Biochemist: Which surface of the target, a FeoA family protein from Parvularcula, does this nanobody cover?

The target sequence is MTPLHQLRRGETGRIATINEDDDALIADLADAGFHVGEVIELLERGAIGGTPLAVRVGRAIVAVRRREATAIMVERT

The starting nanobody is QVQLVQSGGGLVQAGGSLRLSCAASVRITSNTALGWYRQAPGKQRELVADIFGASRTNYADSGKGRFTISRDNAKNTVYLQMNRLKPEDTAVYYCHALFLTEPFYDAWGQGTQVTVSS

The predicted pose of the binder on its target:
């Protein structure tokens, strides 16, 4: 199990946990499609220190902040 | 090449308001991650606010409660509404866009000076 930000470009993982205590942030992530059990793919890293990340979740491509990418724990698939 | 053209800065008295605008030369969609950064003399560029997707917003503590980021996709424009301005808000403000299409790319606006006098 590894933080999302440690995936390499093109790697996929299944969301195992979201280690975040802020209920508003959890709700925002859920609204963007990040649920335990979802498969995500790291598509690209941004120019600002490798963030934000571009990830695919379902049919959507979503930008992910560093705090979010650290909180989302995945199992590589 | 994507261009971000900024407007709306200037000189304002403390307690005043400014609205910064940033227009993109290409279509802004829900896949475009947009943000505002600022840089004061002698300091590093810092995040002020960003908006990912339609409404997933984030604000730096320095402007929380006073600043509002918004987007108008029909006008290809992102805004920063800055209320109750303080002298410490004096900086050059930059907009930033990350286009979440393949290939992924980002762009920076040219910068606009905001000066808040006491």

Structural biologist: It covers a largely nonpolar stretch of target strands and loops, including L43, I48, P52, A54 and I61 through A63, bordered by charged D28, R65 and E68. Every structure and outcome here is computed, with no affinity measured. Nanobody numbering is sequential, not Kabat.

Biochemist: Does D50→F/N58→P, in the binder's CDR2, leave affinity intact?

Structural biologist: No, predicted affinity drops sharply. D50 forms a salt bridge with target R65, and N58 rests against the same arginine. The variant has no reliable pose, but losing the charge partner and constraining the backbone with proline could both hurt.

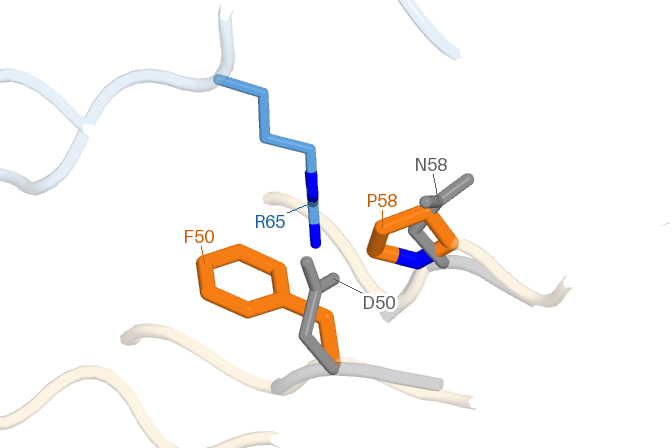
D50→F/N58→P near target R65, overlaid on the earlier pose, with old side chains gray, new ones orange and target residues blue. Each close-up shows one of several predicted models, with close polar atoms joined by dashes; some don't hold up in repeat predictions, and the text doesn't count them.

Biochemist: What happens to affinity with F52→Y/F104→E?

Structural biologist: It is predicted to fall steeply. In CDR2, F52 lies against target P52, A63 and R65; in CDR3, F104 covers target L43, E44, A54 and I61. No dependable pose emerges. Both mutations add polarity at largely nonpolar contacts, and the glutamate might also repel target E44.

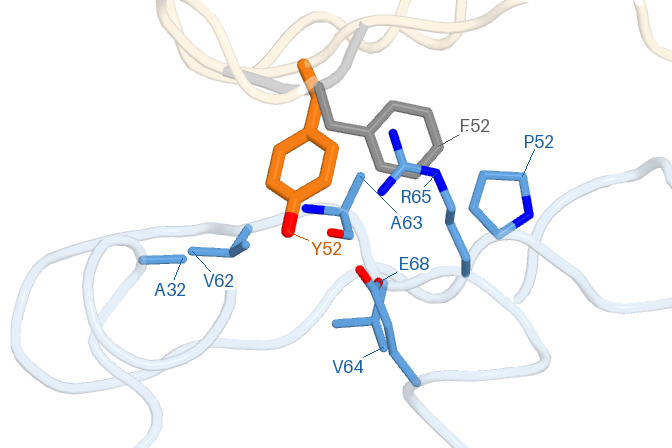
F52→Y near target P52, A63 and R65, overlaid on the earlier pose.

Biochemist: Is binding lost with S30→N/T57→Y?

Structural biologist: No, predicted binding improves, making this the best design so far. Position 30, in CDR1, has no consistent target contact either way, and position 57, in CDR2, only grazes target R65 before and after. The contacts don't explain the gain.

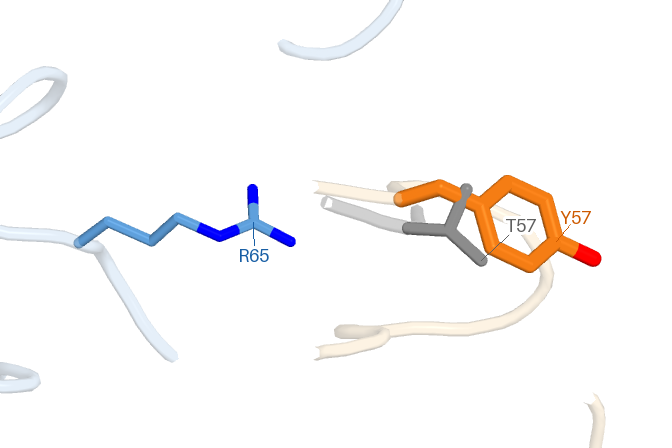
T57→Y beside target R65.

Biochemist: Building on that, does affinity survive A33→L/F52→W/S55→A?

Structural biologist: No, it drops heavily in the prediction. A33 in CDR1 brushes target A63, S55 in CDR2 brushes target D28, and F52 sits against target P52 and A63 through R65. The new pose is uncertain, but leucine and tryptophan may crowd the space around A63.

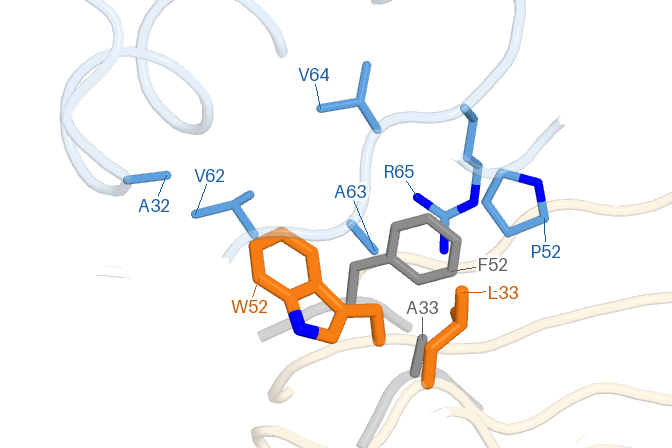
F52→W/A33→L near target P52, A63 and R65.

Biochemist: How does affinity respond to S55→A/R56→Q/Y57→D, all in CDR2?

Structural biologist: Predicted affinity falls a long way. R56 leans on target D28, hydrogen-bonds to the target backbone at A63 and forms a salt bridge with target E68, despite the like charge of nearby R65. Glutamine keeps only the hydrogen bond from its own backbone to R65. Positions 55 and 57 remain marginal, and binder E102 gains contact with target I61. The lost arginine contacts may matter, though the mutations aren't separated.

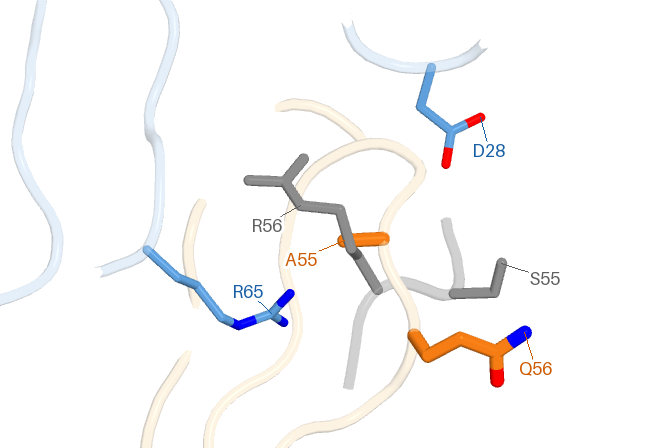
R56→Q/S55→A near target D28 and R65, with the old binder overlaid on the new pose.

Biochemist: Is binding lost with D50→E/S55→Y/Y57→H?

Structural biologist: Yes, modelled binding declines severely, with no trustworthy pose. Glutamate keeps D50's charge, but its extra length may misalign the salt bridge to target R65. Positions 55 and 57 only skim the target beforehand, though tyrosine at 55 needs much more room.

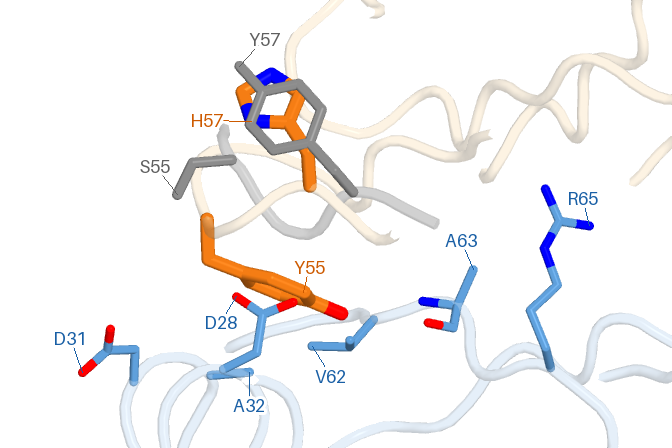
S55→Y/Y57→H near target D28 and R65.

Biochemist: Does R56→H/N58→D/L100→Y preserve affinity?

Structural biologist: No, computed affinity drops sharply. H56 gives up the arginine's bonds to target A63, R65 and E68 and meets A24, L25 and D28 instead. D58 forms salt bridges with target R65 and R67, while Y100, in CDR3, adds target A54 to leucine's I61, V62 and A63. But the pose shifts, taking binder F52 off target P52, so the new contacts may come at the expense of the original fit.

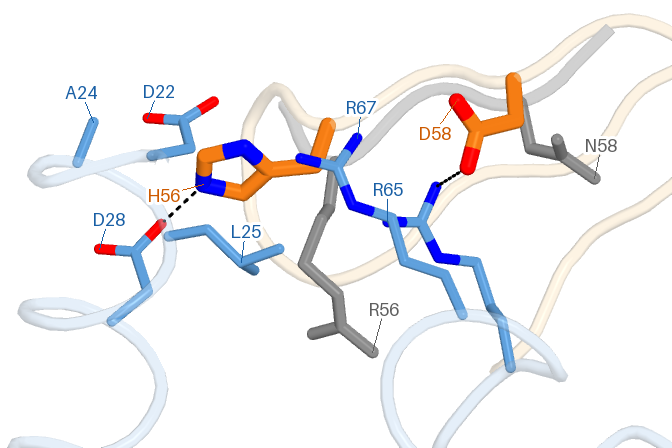
R56→H/N58→D near target D28, R65 and R67, with the old binder overlaid on the new pose.

Biochemist: What does N31→F/I51→Q/F104→M do to affinity?

Structural biologist: Predicted affinity falls. Position 31, in CDR1, loses its faint touch on target I61, while 51, in CDR2, still grazes target R65. Methionine at 104 keeps target E44 and A54 but lets go of L43 and I61, although binder E102 reaches I61. Poorer coverage of L43 may contribute.

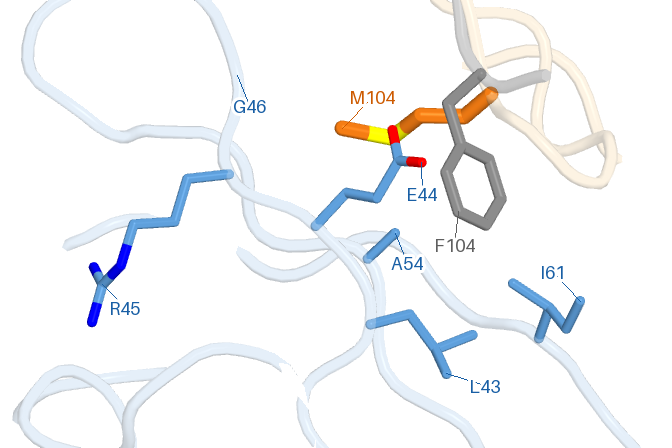
F104→M near target L43, E44, A54 and I61.

Biochemist: Is binding lost with N31→L/R56→K?

Structural biologist: Yes, the predicted loss is large, and no pose is convincing. N31 hardly meets target I61. Lysine keeps the charge at 56 but lacks arginine's broad hydrogen-bonding head, so it may not span target A63 and E68. That remains an inference from a double mutation.

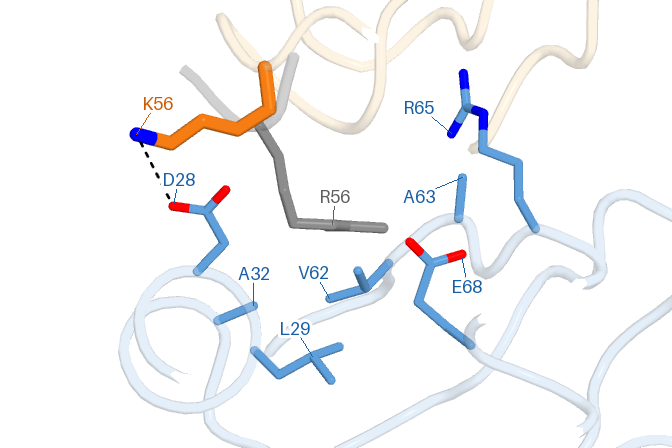
R56→K near target D28, A63, R65 and E68.

Biochemist: Does I51→L/L100→F leave affinity intact?

Structural biologist: No, modelled affinity drops. L51 loses a slight touch on target R65. F100 keeps leucine's partners and adds target A54, but binder F52 loses target V64 and binder R56 loses target D28. Perhaps the ring nudges CDR2 out of place.

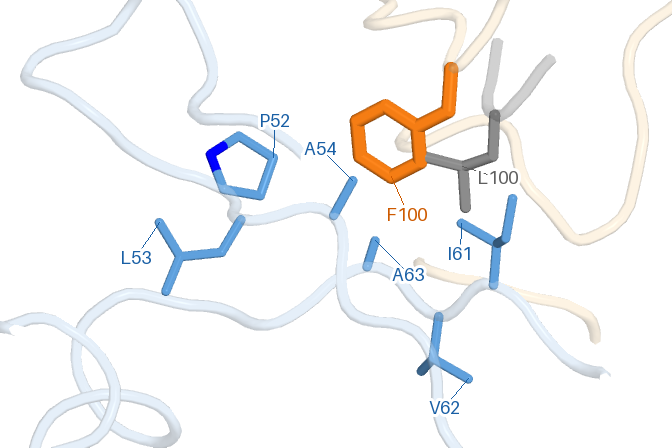
L100→F near target A54, I61, V62 and A63.

Biochemist: What happens to affinity with A33→E/F52→W?

Structural biologist: It plunges in the prediction, leaving no credible pose. Glutamate would bring charge beside target A63, and tryptophan enlarges the ring against target P52 and V64. Crowding is again plausible, but both tryptophan candidates also change A33, so the blame can't be divided.

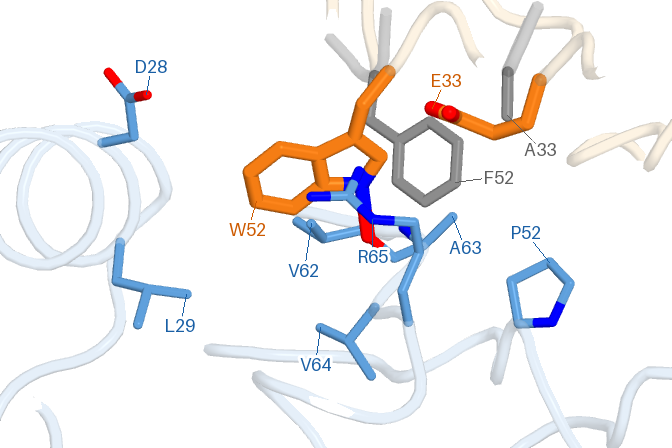
F52→W/A33→E near target P52, A63 and V64.

Biochemist: Is binding lost with F104→I?

Structural biologist: No, predicted binding strengthens, and this becomes the best design so far. Isoleucine retains target L43 and E44 while releasing A54 and I61. Binder E102 now meets target I61, and binder framework residue R45 meets target I48. A compact, branched side chain may let its neighbors settle closer.

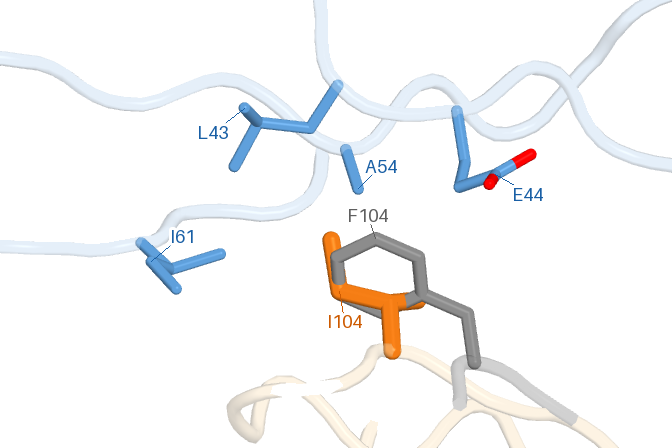
F104→I near target L43, E44, A54 and I61.

Biochemist: From there, does I51→L/R56→P leave affinity intact?

Structural biologist: Yes, predicted affinity is about the same, so the best design so far stands. L51 still grazes target R65. Proline loses the arginine's side-chain contacts but keeps the backbone hydrogen bond to R65. Binder F52 and S55 add backbone bonds to R65, and binder A54 meets target D28, although D50 nestles less against R65. These gains may compensate, so arginine isn't indispensable.

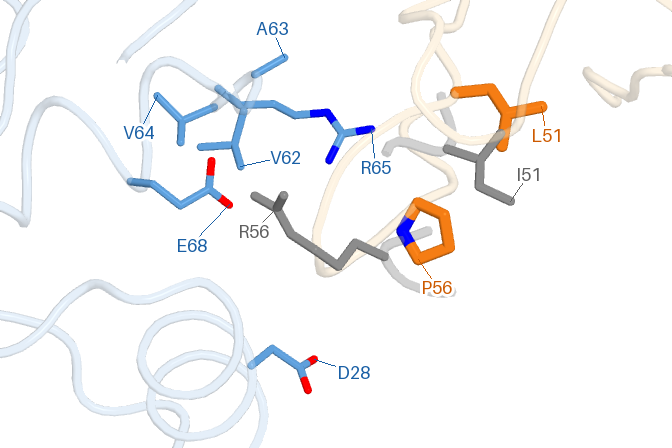
R56→P/I51→L near target D28, R65 and E68.

Biochemist: How does affinity change with L98→M/E102→D/D106→E, all in CDR3?

Structural biologist: Predicted affinity rises, giving a new best design so far. M98 settles against target P52, which leucine only brushes, and binder H96 joins it. E106 reaches target G46 and hydrogen-bonds to the backbone of A47, where aspartate has no stable contact. D102 gives up target I61 and a salt bridge to the binder's own R56, and framework Y37 leaves target I48. Longer reach at 98 and 106 plausibly outweighs those losses, though no mutation is isolated.

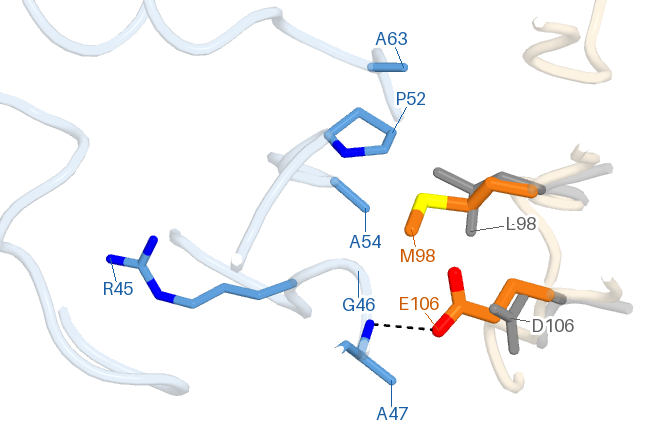
L98→M/D106→E near target G46, A47 and P52.

Biochemist: Is binding lost when T101→S is added?

Structural biologist: No, it's preserved in the prediction, and the best design so far keeps threonine. Either residue at this CDR3 position just skims target I61, so the methyl group seems to matter little.

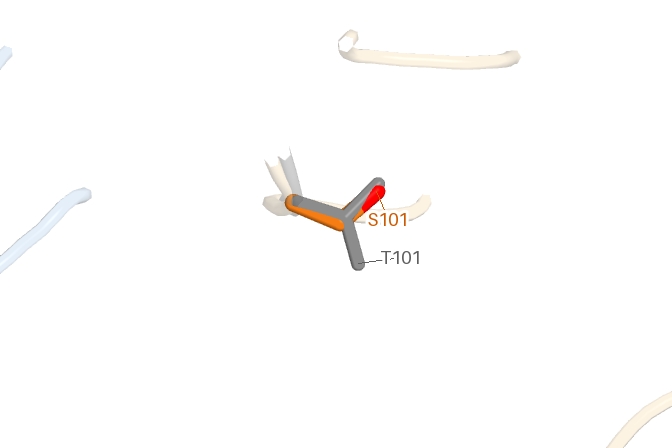
T101→S, with no target residue close enough to draw.

Biochemist: Does affinity withstand R56→H/I104→Y/E106→V?

Structural biologist: No, predicted affinity drops steeply, and the pose is unresolved. Histidine lacks arginine's reach toward target E68, tyrosine puts a large polar ring by target L43, and valine cannot make glutamate's hydrogen bond to target A47. Any of these could contribute.

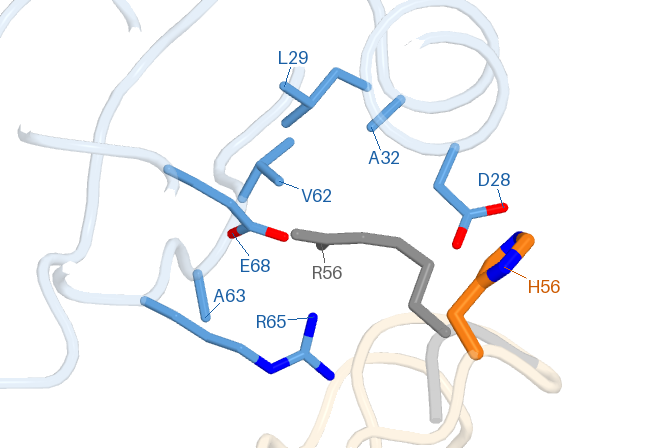
R56→H near target D28, R65 and E68, overlaid on the earlier pose.

Biochemist: What happens to affinity with Y57→T/I104→P/E106→D?

Structural biologist: Computed affinity falls. T57 still grazes target R65, and P104 keeps target L43, E44 and A54, but the shorter D106 loses target G46 and A47. Binder R56 also loses its bond to target A63. Binder Y37 and D102 pick up target I48 and I61, apparently too little to compensate.

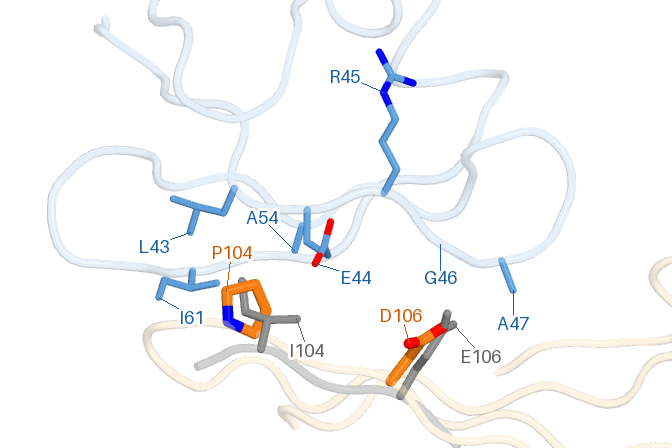
I104→P/E106→D near target L43, E44, G46 and A47.

Biochemist: Is binding lost with L100→K?

Structural biologist: Yes, predicted binding declines sharply. Lysine still lies along target I61, V62 and A63, while binder I104 gains target I61 and binder R56 loses target D28. The likely cost is holding a charge against a nonpolar patch, however similar the contacts look.

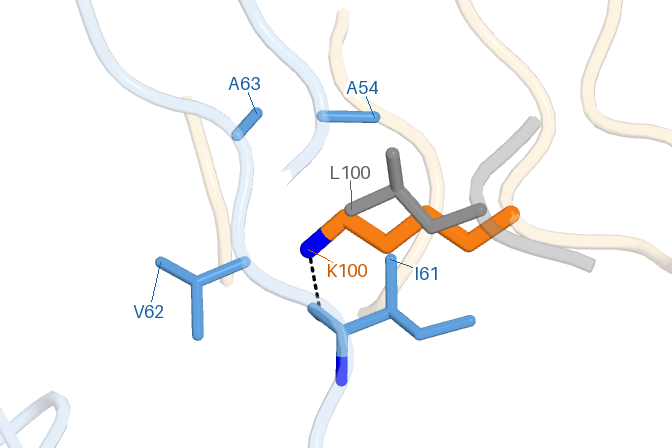
L100→K near target I61, V62 and A63.

Biochemist: Which design comes out best overall?

Structural biologist: The one carrying S30→N/T57→Y/L98→M/E102→D/F104→I/D106→E. Its predicted binding is far better than the starting nanobody's, and its interface is modelled with confidence.

Its sequence is QVQLVQSGGGLVQAGGSLRLSCAASVRITNNTALGWYRQAPGKQRELVADIFGASRYNYADSGKGRFTISRDNAKNTVYLQMNRLKPEDTAVYYCHAMFLTDPIYEAWGQGTQVTVSS

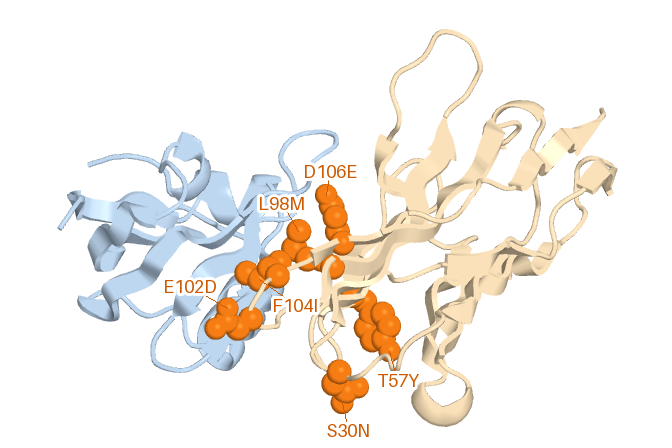
The final complex, with the target pale blue, the binder pale orange and side chains that differ from the start as orange spheres.

Biochemist: So what does this target want from a binder?

Structural biologist: The predictions favor nonpolar side chains of the right size over its strands and loops: binder F52 on target P52, A63 and V64, L100 on I61 through A63, and I104 on L43. Binder H96 and M98 also cover target P52, and framework W108 covers target I48.

At the polar edges, they favor binder D50 and N58 around target R65, and a glutamate at 106 long enough to reach the target backbone at A47. Binder R56 links target D28, A63 and E68; only the proline candidate, with extra backbone bonds to R65, replaces it without a predicted loss.

They argue most directly against lysine at 100. Combined mutations also caution against rings at 100, larger residues at 33 and 52, and polar ones at 104. Extra contacts are not favored for their own sake, especially when they displace those already there.